Reshaping a nanobody against the ribonuclease P protein

A phenylalanine juts from a helix of the ribonuclease P protein component from Lactobacillales, and the nanobody followed here began with a cluster of side chains gathered around it. The structures and binding changes below are predictions from a computational model, not experimental observations.

The target sequence: MKKSYRVKSEKDFQALFSKGKSYANRKFVIYRLAKEQPHYRLGLSVSKKLGNAVTRNLIKRRLRHIVMALDLKDCHHDIVIIARKGVEGLTYQEMKSNLIHVLKIADLL

The starting nanobody: QVQLVESGGALVQPGGSLRLSCAASGFTLDDSVVRWYRQAPGKEREWVAGMIMASGITSYEDSVKGRFTISRDDARNTVYLQMNSLKPEDTAVYYCNVFNLREYWGQGTQVTVSS

The predicted pose of the binder on its target:
Amino acid sequence: MKKSYRVKSEKDFQALFSKGKSYANRKFVIYRLAKEQPHYRLGLSVSKKLGNAVTRNLIKRRLRHIVMALDLKDCHHDIVIIARKGVEGLTYQEMKSNLIHVLKIADLL
Amino acid sequence: QVQLVESGGALVQPGGSLRLSCAASGFTLDDSVVRWYRQAPGKEREWVAGMIMASGITSYEDSVKGRFTISRDDARNTVYLQMNSLKPEDTAVYYCNVFNLREYWGQGTQVTVSS
């Protein structure tokens, strides 16, 4: 995923905390904030309690692939996805299904 | 039973320090977003600081940045707000807000900064 698609700056997180909207299902928490920008930006948070660095990086890689495969071309939000307990035990298809579900709750699909 | 309890509010002189605690019981904070809000008399509740527990990312409102620090103690399932260099304008009821599957609010703790 291109660097321009990542939420990184302190001001971006400040805006998400102060003004962002939050949504959740049993597997994911979503924060979103509408921005004047040409496309969405993505931040991922995976707790050290979900596994070692290899496991956490695999989870992040899969989540990026799922989001990139979804058609979010009209999305102009900053989006932060937080993996909840249990995500480390999901298959790719289960992870995709749960992520699609929470993105629909968050009005992003 | 689910509870979110703030503590540590007190009367303190300008320039003083306090540490607020937000202790959760009945659920773990691990995959939560924790935020501190405050409300001064006659004003709207305002965001002060936040932490994404999963990543440890923190952020602060501009007027408290450099003076307030959010931290955690996972063994106690508690988040803290260390408040240094306190000013009269920091006088407010401070609330802990937690979001994971549901949104939880504490009852608040009073901080008064007065000479």
């Amino acid at each position: 995923m291109k660097k321009s698609y990542r939420v990184k700056s302190e001001k971006d997180f400040q805006a998400l905390f102060s003004k962002g909207k939050s949504y959740a299902n049993r597997k994911f928490v979503i924060y979103r904030l509408a921005k004047e920008q040409p496309h969405y930006r993505l931040g991922l948070s995976v707790s050290k309690k979900l596994g070692n660095a290899v496991t956490r990086n695999l989870i992040k890689r899969r989540l990026r692939h799922i989001v990139m495969a979804l058609d979010l071309k009209d999305c102009h939000h900053d989006i932060v996805i937080i993996a909840r307990k249990g995500v480390e035990g999901l298959t790719y298809q289960e992870m995709k299904s749960n992520l699609i579900h929470v993105l629909k709750i968050a009005d992003l699909l | 039973q689910v509870q979110l309890v703030e503590s540590g509010g007190a009367l303190v002189q300008p320039g003083g320090s306090l540490r607020l605690s937000c202790a959760a019981s009945g659920f773990t904070l691990d995959d939560s977003v924790v935020r501190w809000y405050r409300q001064a008399p006659g004003k709207e509740r305002e965001w002060v600081a936040g932490m994404i527990m999963a990543s440890g990312i923190t952020s602060y409102e501009d007027s408290v940045k450099g003076r307030f620090t959010i931290s955690r103690d996972d063994a106690r399932n508690t988040v803290y707000l260390q408040m240094n260099s306190l000013k009269p304008e920091d006088t407010a009821v401070y609330y802990c807000n937690v979001f994971n599957l549901r949104e939880y609010w504490g009852q608040g703790t009073q901080v008064t900064v007065s000479s």

Numbering runs sequentially along each chain, with no antibody scheme. That phenylalanine, target Phe17, met binder Val33, Arg35, Trp47, Ile52 and Ser59. Each trial altered the parent, meaning the best design up to that point.

The first trial, Leu101Tyr in CDR3, weakened predicted binding. Leucine had rested against target Asn25, and tyrosine kept that contact while reaching Arg26. Elsewhere, binder Arg35 stopped leaning on target Phe17, which may have outweighed the gain.

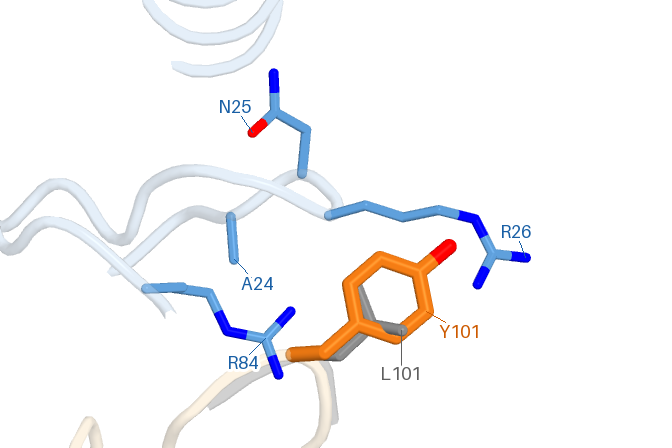
Leu101Tyr near target Asn25 and Arg26, with the old side chain in gray, the new one in orange and target residues in blue. These views use one predicted model apiece and draw its polar contacts as dashes; the text counts only contacts that most of the models share.

Ile57Leu, in CDR2, gave a much poorer predicted binder. Both isomers touched target Phe13, but binder Ile52 lost Phe13, Arg35 lost its packing against Phe17, and Ser59 lost a hydrogen bond to the target's Gln14 backbone. Moving the side chain's branch point apparently unsettled its neighbours.

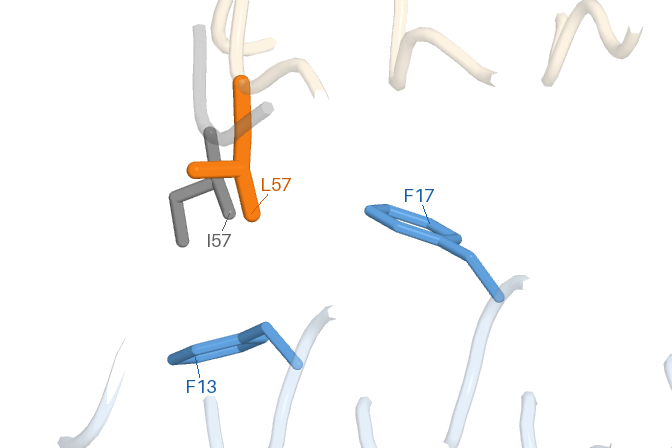
Ile57Leu beside target Phe13 and Phe17.

With Phe99Tyr in CDR3, predicted binding was greatly reduced. Phenylalanine had lain across target strand residues Ser22, Tyr23, Ala24 and Val29. The tyrosine variant could not be placed reliably, so it is only a guess that the added hydroxyl lacked room.

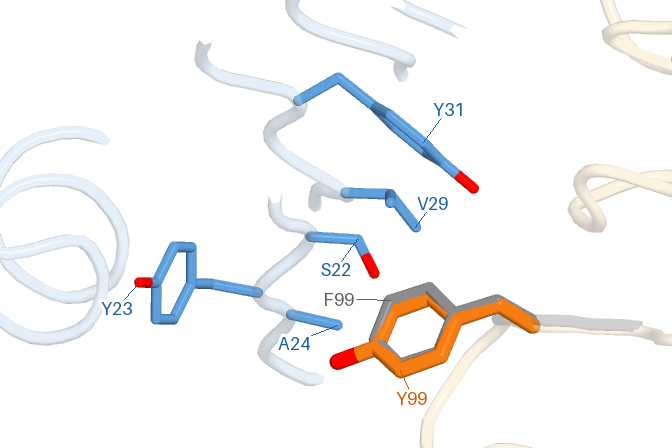
Phe99Tyr with target Ser22, Tyr23, Ala24 and Val29.

The CDR3 pair Asn100Glu/Leu101Tyr made predicted binding much weaker. Asparagine had only grazed the target, whereas glutamate formed a salt bridge with its Arg84, and tyrosine kept the Asn25 contact. Binder Asp74 gained a bridge to target Lys49. However, binder Asp31 lost its own bridge to Arg84, and Ala54 and Asp62 lost contacts with target Ser45 and Gln14, respectively. The acids at 31 and 100 may have competed for the same arginine.

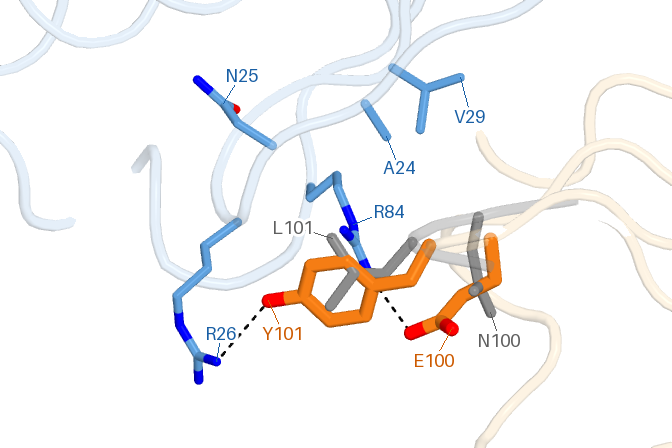
Asn100Glu/Leu101Tyr near target Asn25, Arg26 and Arg84.

Asp31Trp/Asn100Glu improved predicted binding and became the parent. In CDR1, aspartate had engaged only target Arg84, while tryptophan spread over Ser47, Leu50, Arg84 and Lys85. Glu100 took over the salt bridge to Arg84. Binder Asp74 paired with target Lys49, though binder Arg72 brought a like charge near that lysine and Leu101 left target Asn25. Plausibly the broad ring supplied packing while the glutamate supplied charge, but neither substitution was tried alone.

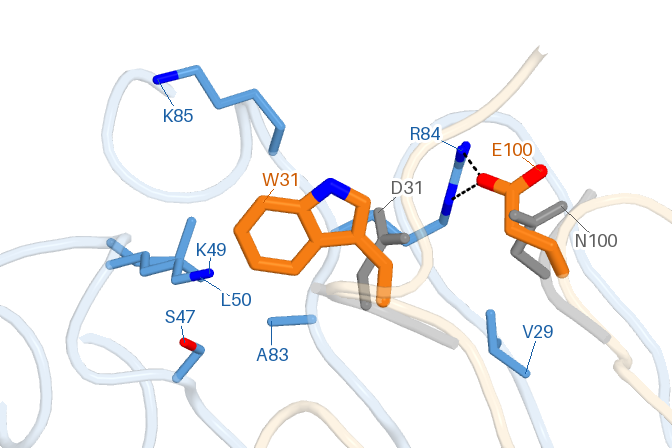
Asp31Trp/Asn100Glu with target Ser47, Leu50, Arg84 and Lys85.

On this parent, Asp30Asn in CDR1 sharply reduced predicted binding. Aspartate had held target Lys49 in a salt bridge, and the similarly sized but neutral amide hardly reached it. Other contacts shifted both ways, including the loss of binder Ile52 from target Phe13. The missing charge is the simplest explanation.

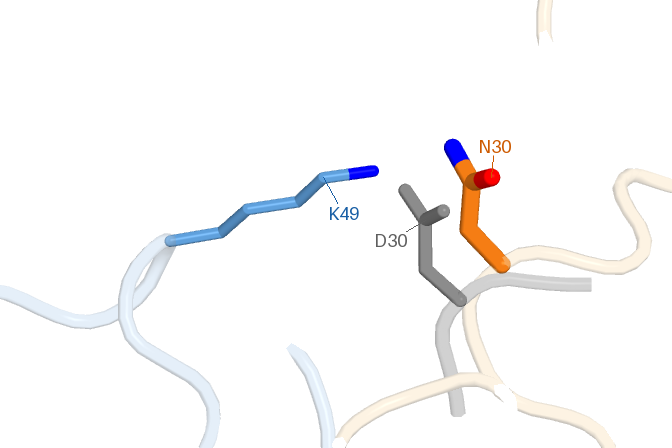
Asp30Asn beside target Lys49.

Phe99Asn was a far poorer predicted binder. Asparagine stayed against target Ser22 and hydrogen bonded to it and to Tyr31, but gave up Tyr23, Ala24 and Val29. New polar bonds seemingly could not replace the ring's broad nonpolar cover.

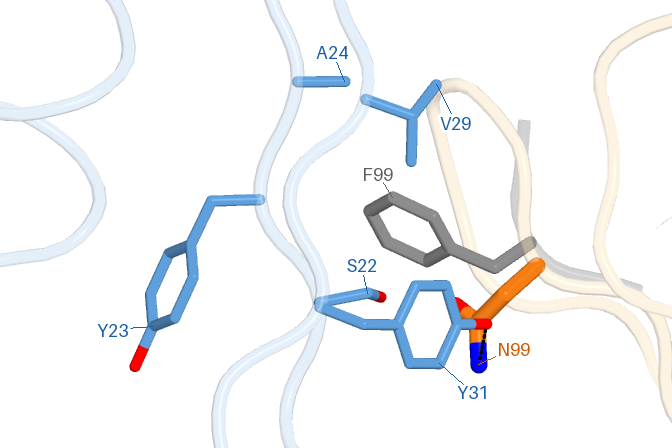
Phe99Asn among target Ser22, Tyr23, Ala24, Val29 and Tyr31.

Thr58His, in CDR2, made predicted binding stronger and was carried forward. Both side chains merely brushed target Phe17. Binder Arg72 no longer sat close to target Lys49, perhaps easing repulsion, and binder Ser59 lost a contact with target Phe13. The contacts at position 58 itself do not explain the gain.

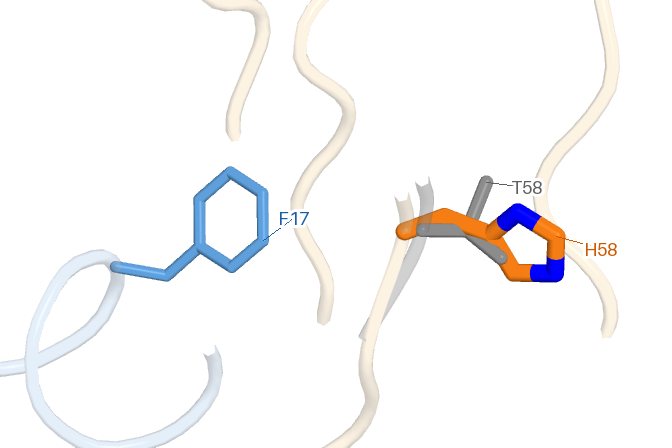
Thr58His near target Phe17.

After Val33Ala/Ala54Gln, predicted binding was much weaker. In CDR1, alanine kept valine's contact with target Tyr31 but fell short of Phe17. In CDR2, glutamine retained target Ser47, reached Ile82 and bonded to the Ala83 backbone. Meanwhile binder Ser55 let go of target Ser45, and Ile52 of Phe13. Either a gap at 33 or crowding at 54 could have been responsible.

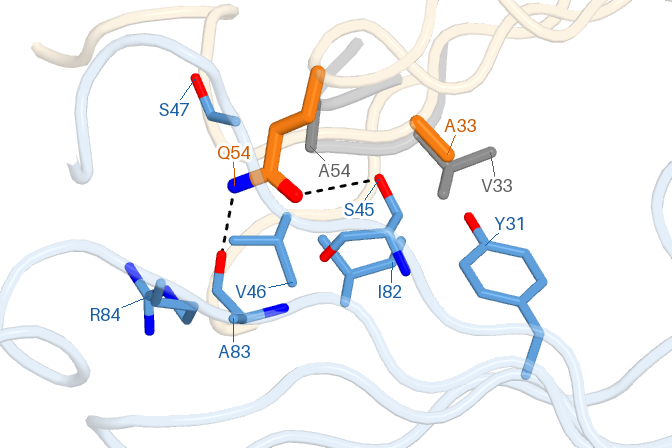
Val33Ala/Ala54Gln with target Tyr31, Ser45, Ser47, Ile82 and Ala83.

Trp31Lys reduced predicted binding by a wide margin. Of tryptophan's target partners, lysine kept only Arg84, and the bridge from binder Asp74 to target Lys49 disappeared. A slender, positive side chain was probably a poor match for this basic patch.

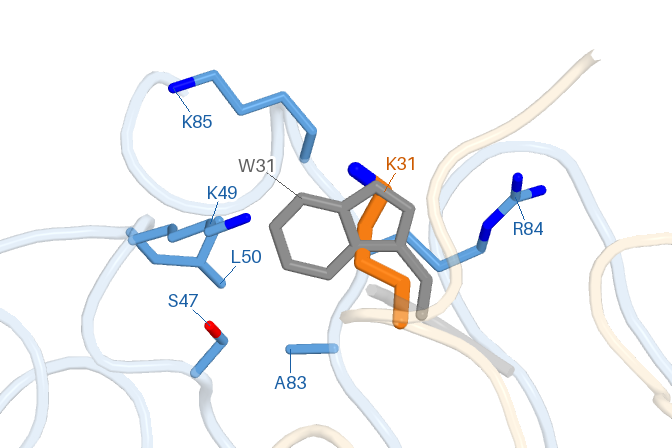
Trp31Lys near target Ser47, Lys49, Leu50, Arg84 and Lys85.

Val33Ile produced a better predicted binder, which became the parent. Isoleucine preserved the contacts with target Phe17 and Tyr31 and added Ile82, with nothing lost elsewhere. Its extra carbon likely filled spare room among these hydrophobic side chains.

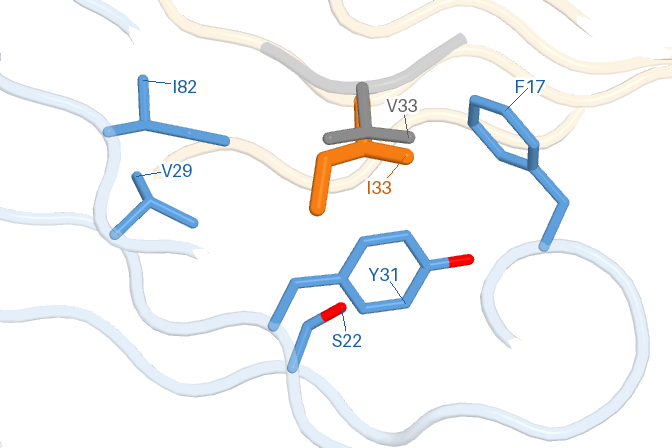
Val33Ile among target Phe17, Tyr31 and Ile82.

The trial of Ile57Val/Phe99Val left predicted binding weaker. Val57 still touched target Phe13, but Val99 held only Ser22 of the strand surface that phenylalanine had covered. That loss is the visible suspect, although the two substitutions were not separated.

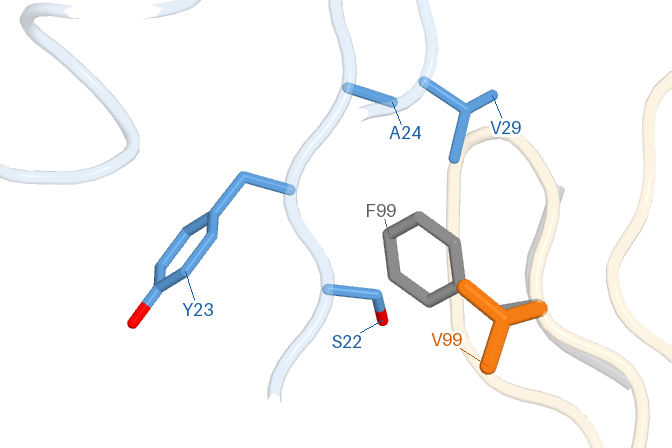
Phe99Val with target Ser22, Tyr23, Ala24 and Val29.

With Leu101Val, predicted binding was essentially unchanged, and the parent stayed. Leucine by now lay against target Arg84, while the shorter valine only skimmed Arg84 and Ala24. That packing appears to have contributed little.

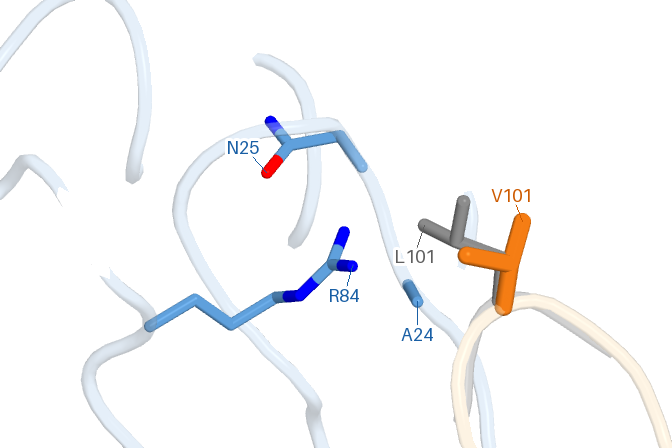
Leu101Val near target Ala24, Asn25 and Arg84.

Arg35Met/Ile57Phe was a poorer predicted binder. In CDR1, arginine had rested on target Phe17 and hydrogen bonded to its backbone and to Tyr31. Methionine touched both residues but made neither bond, while Phe57 met target Phe13 as isoleucine had. The lost bonds may explain the decline, though the bulkier ring could have contributed.

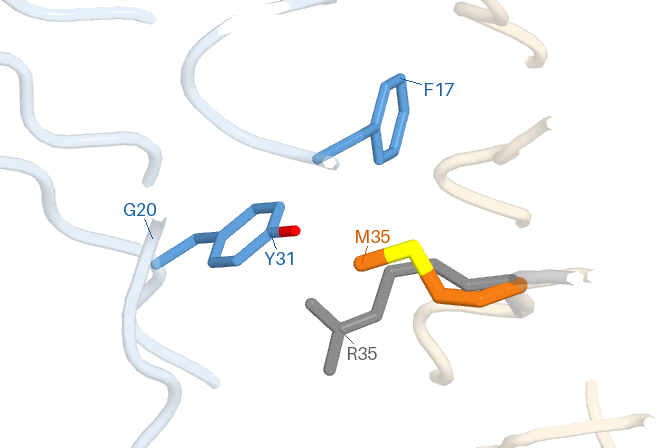
Arg35Met beside target Phe17, Gly20 and Tyr31.

Asp30Met/Glu100Met greatly reduced predicted binding. Met30 remained against target Lys49 without the salt bridge, and Met100 scarcely met Arg84, where glutamate had also formed a bridge. This fits a preference for acids opposite those basic residues, without showing each one's share.

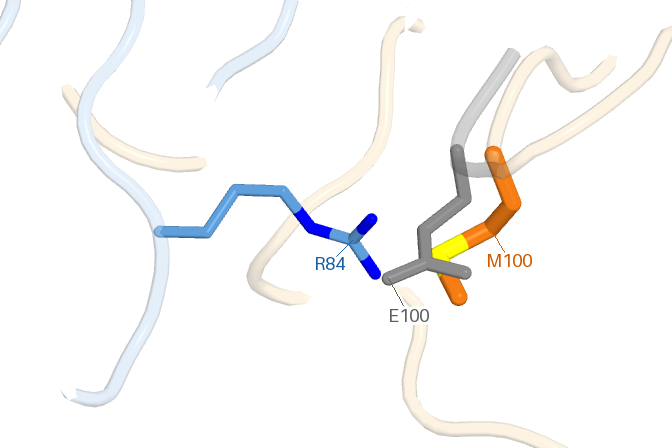
Glu100Met beside target Arg84.

For Ile33Lys/Phe99Tyr, predicted binding was far weaker. No trustworthy arrangement of the complex emerged, so the new contacts are unknown. A charge would presumably be costly where isoleucine had nestled among target Phe17, Tyr31 and Ile82, but Phe99Tyr alone had already had a similar effect.

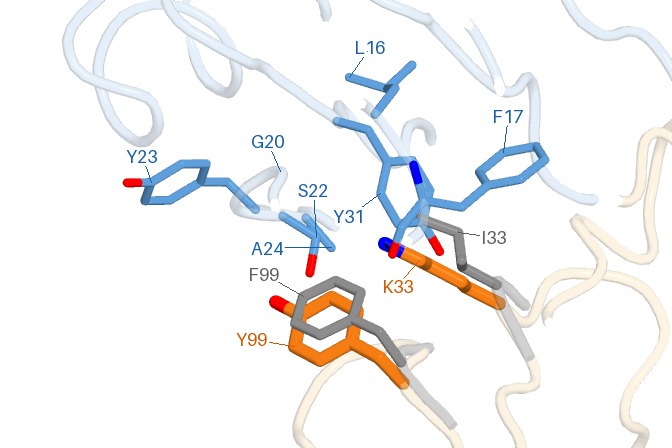
Ile33Lys/Phe99Tyr with target Phe17, Ser22, Tyr23, Ala24 and Tyr31.

Ile33Val/Arg35Asn reduced predicted binding. Valine gave up target Ile82, undoing the earlier gain. Asparagine kept the hydrogen bond to target Tyr31 but lost both the packing and the backbone bond at Phe17. How much that added to the cost is unclear.

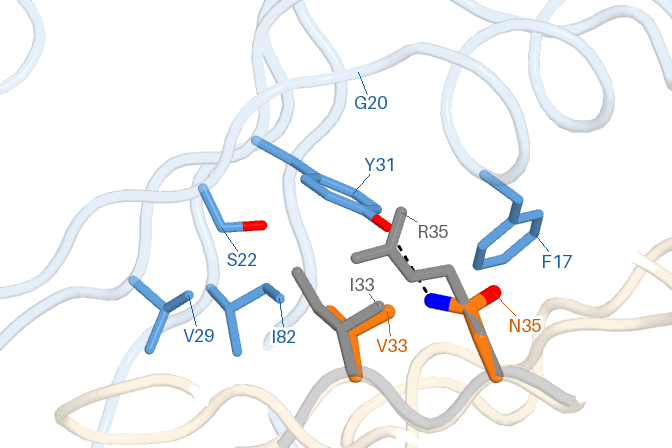
Ile33Val/Arg35Asn near target Phe17, Tyr31 and Ile82.

The best design overall carried Asp31Trp/Val33Ile/Thr58His/Asn100Glu. It was a far better predicted binder than the start, with a confidently modelled interface.

Its sequence: QVQLVESGGALVQPGGSLRLSCAASGFTLDWSIVRWYRQAPGKEREWVAGMIMASGIHSYEDSVKGRFTISRDDARNTVYLQMNSLKPEDTAVYYCNVFELREYWGQGTQVTVSS

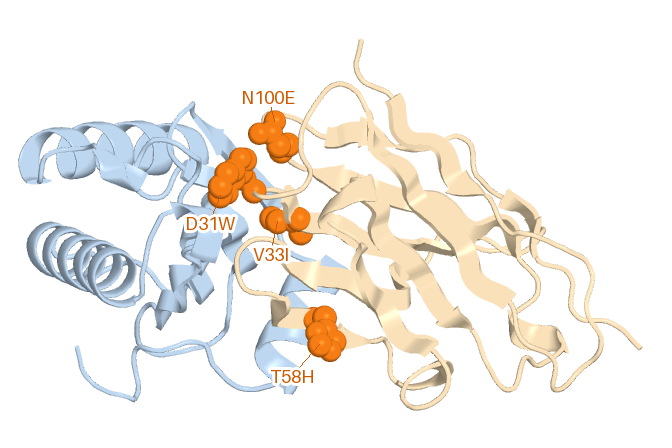
The final complex, with the target in pale blue, the binder in pale orange and side chains that differ from the start as orange spheres.

Against this target, the predictions favor a snug hydrophobic centre. Binder Ile33 suited the space among target Phe17, Tyr31 and Ile82, Ile57 suited Phe13, and Phe99 covered the strands around Ala24. Arg35 added hydrogen bonds beside Phe17, though it was only changed together with other positions. Binder Trp47 and Ile52 also lined this centre but were never varied.

At the basic edge, the predictions favor acids at binder positions 30 and 100, facing target Lys49 and Arg84, with a broad aromatic at 31. Histidine was preferred to threonine at 58 for unclear reasons, and position 101 tolerated valine better than tyrosine. They argue against removing those acids, putting lysine at 31, swapping Ile57 for leucine or replacing Phe99 with a smaller or more polar side chain, even one that offers new hydrogen bonds.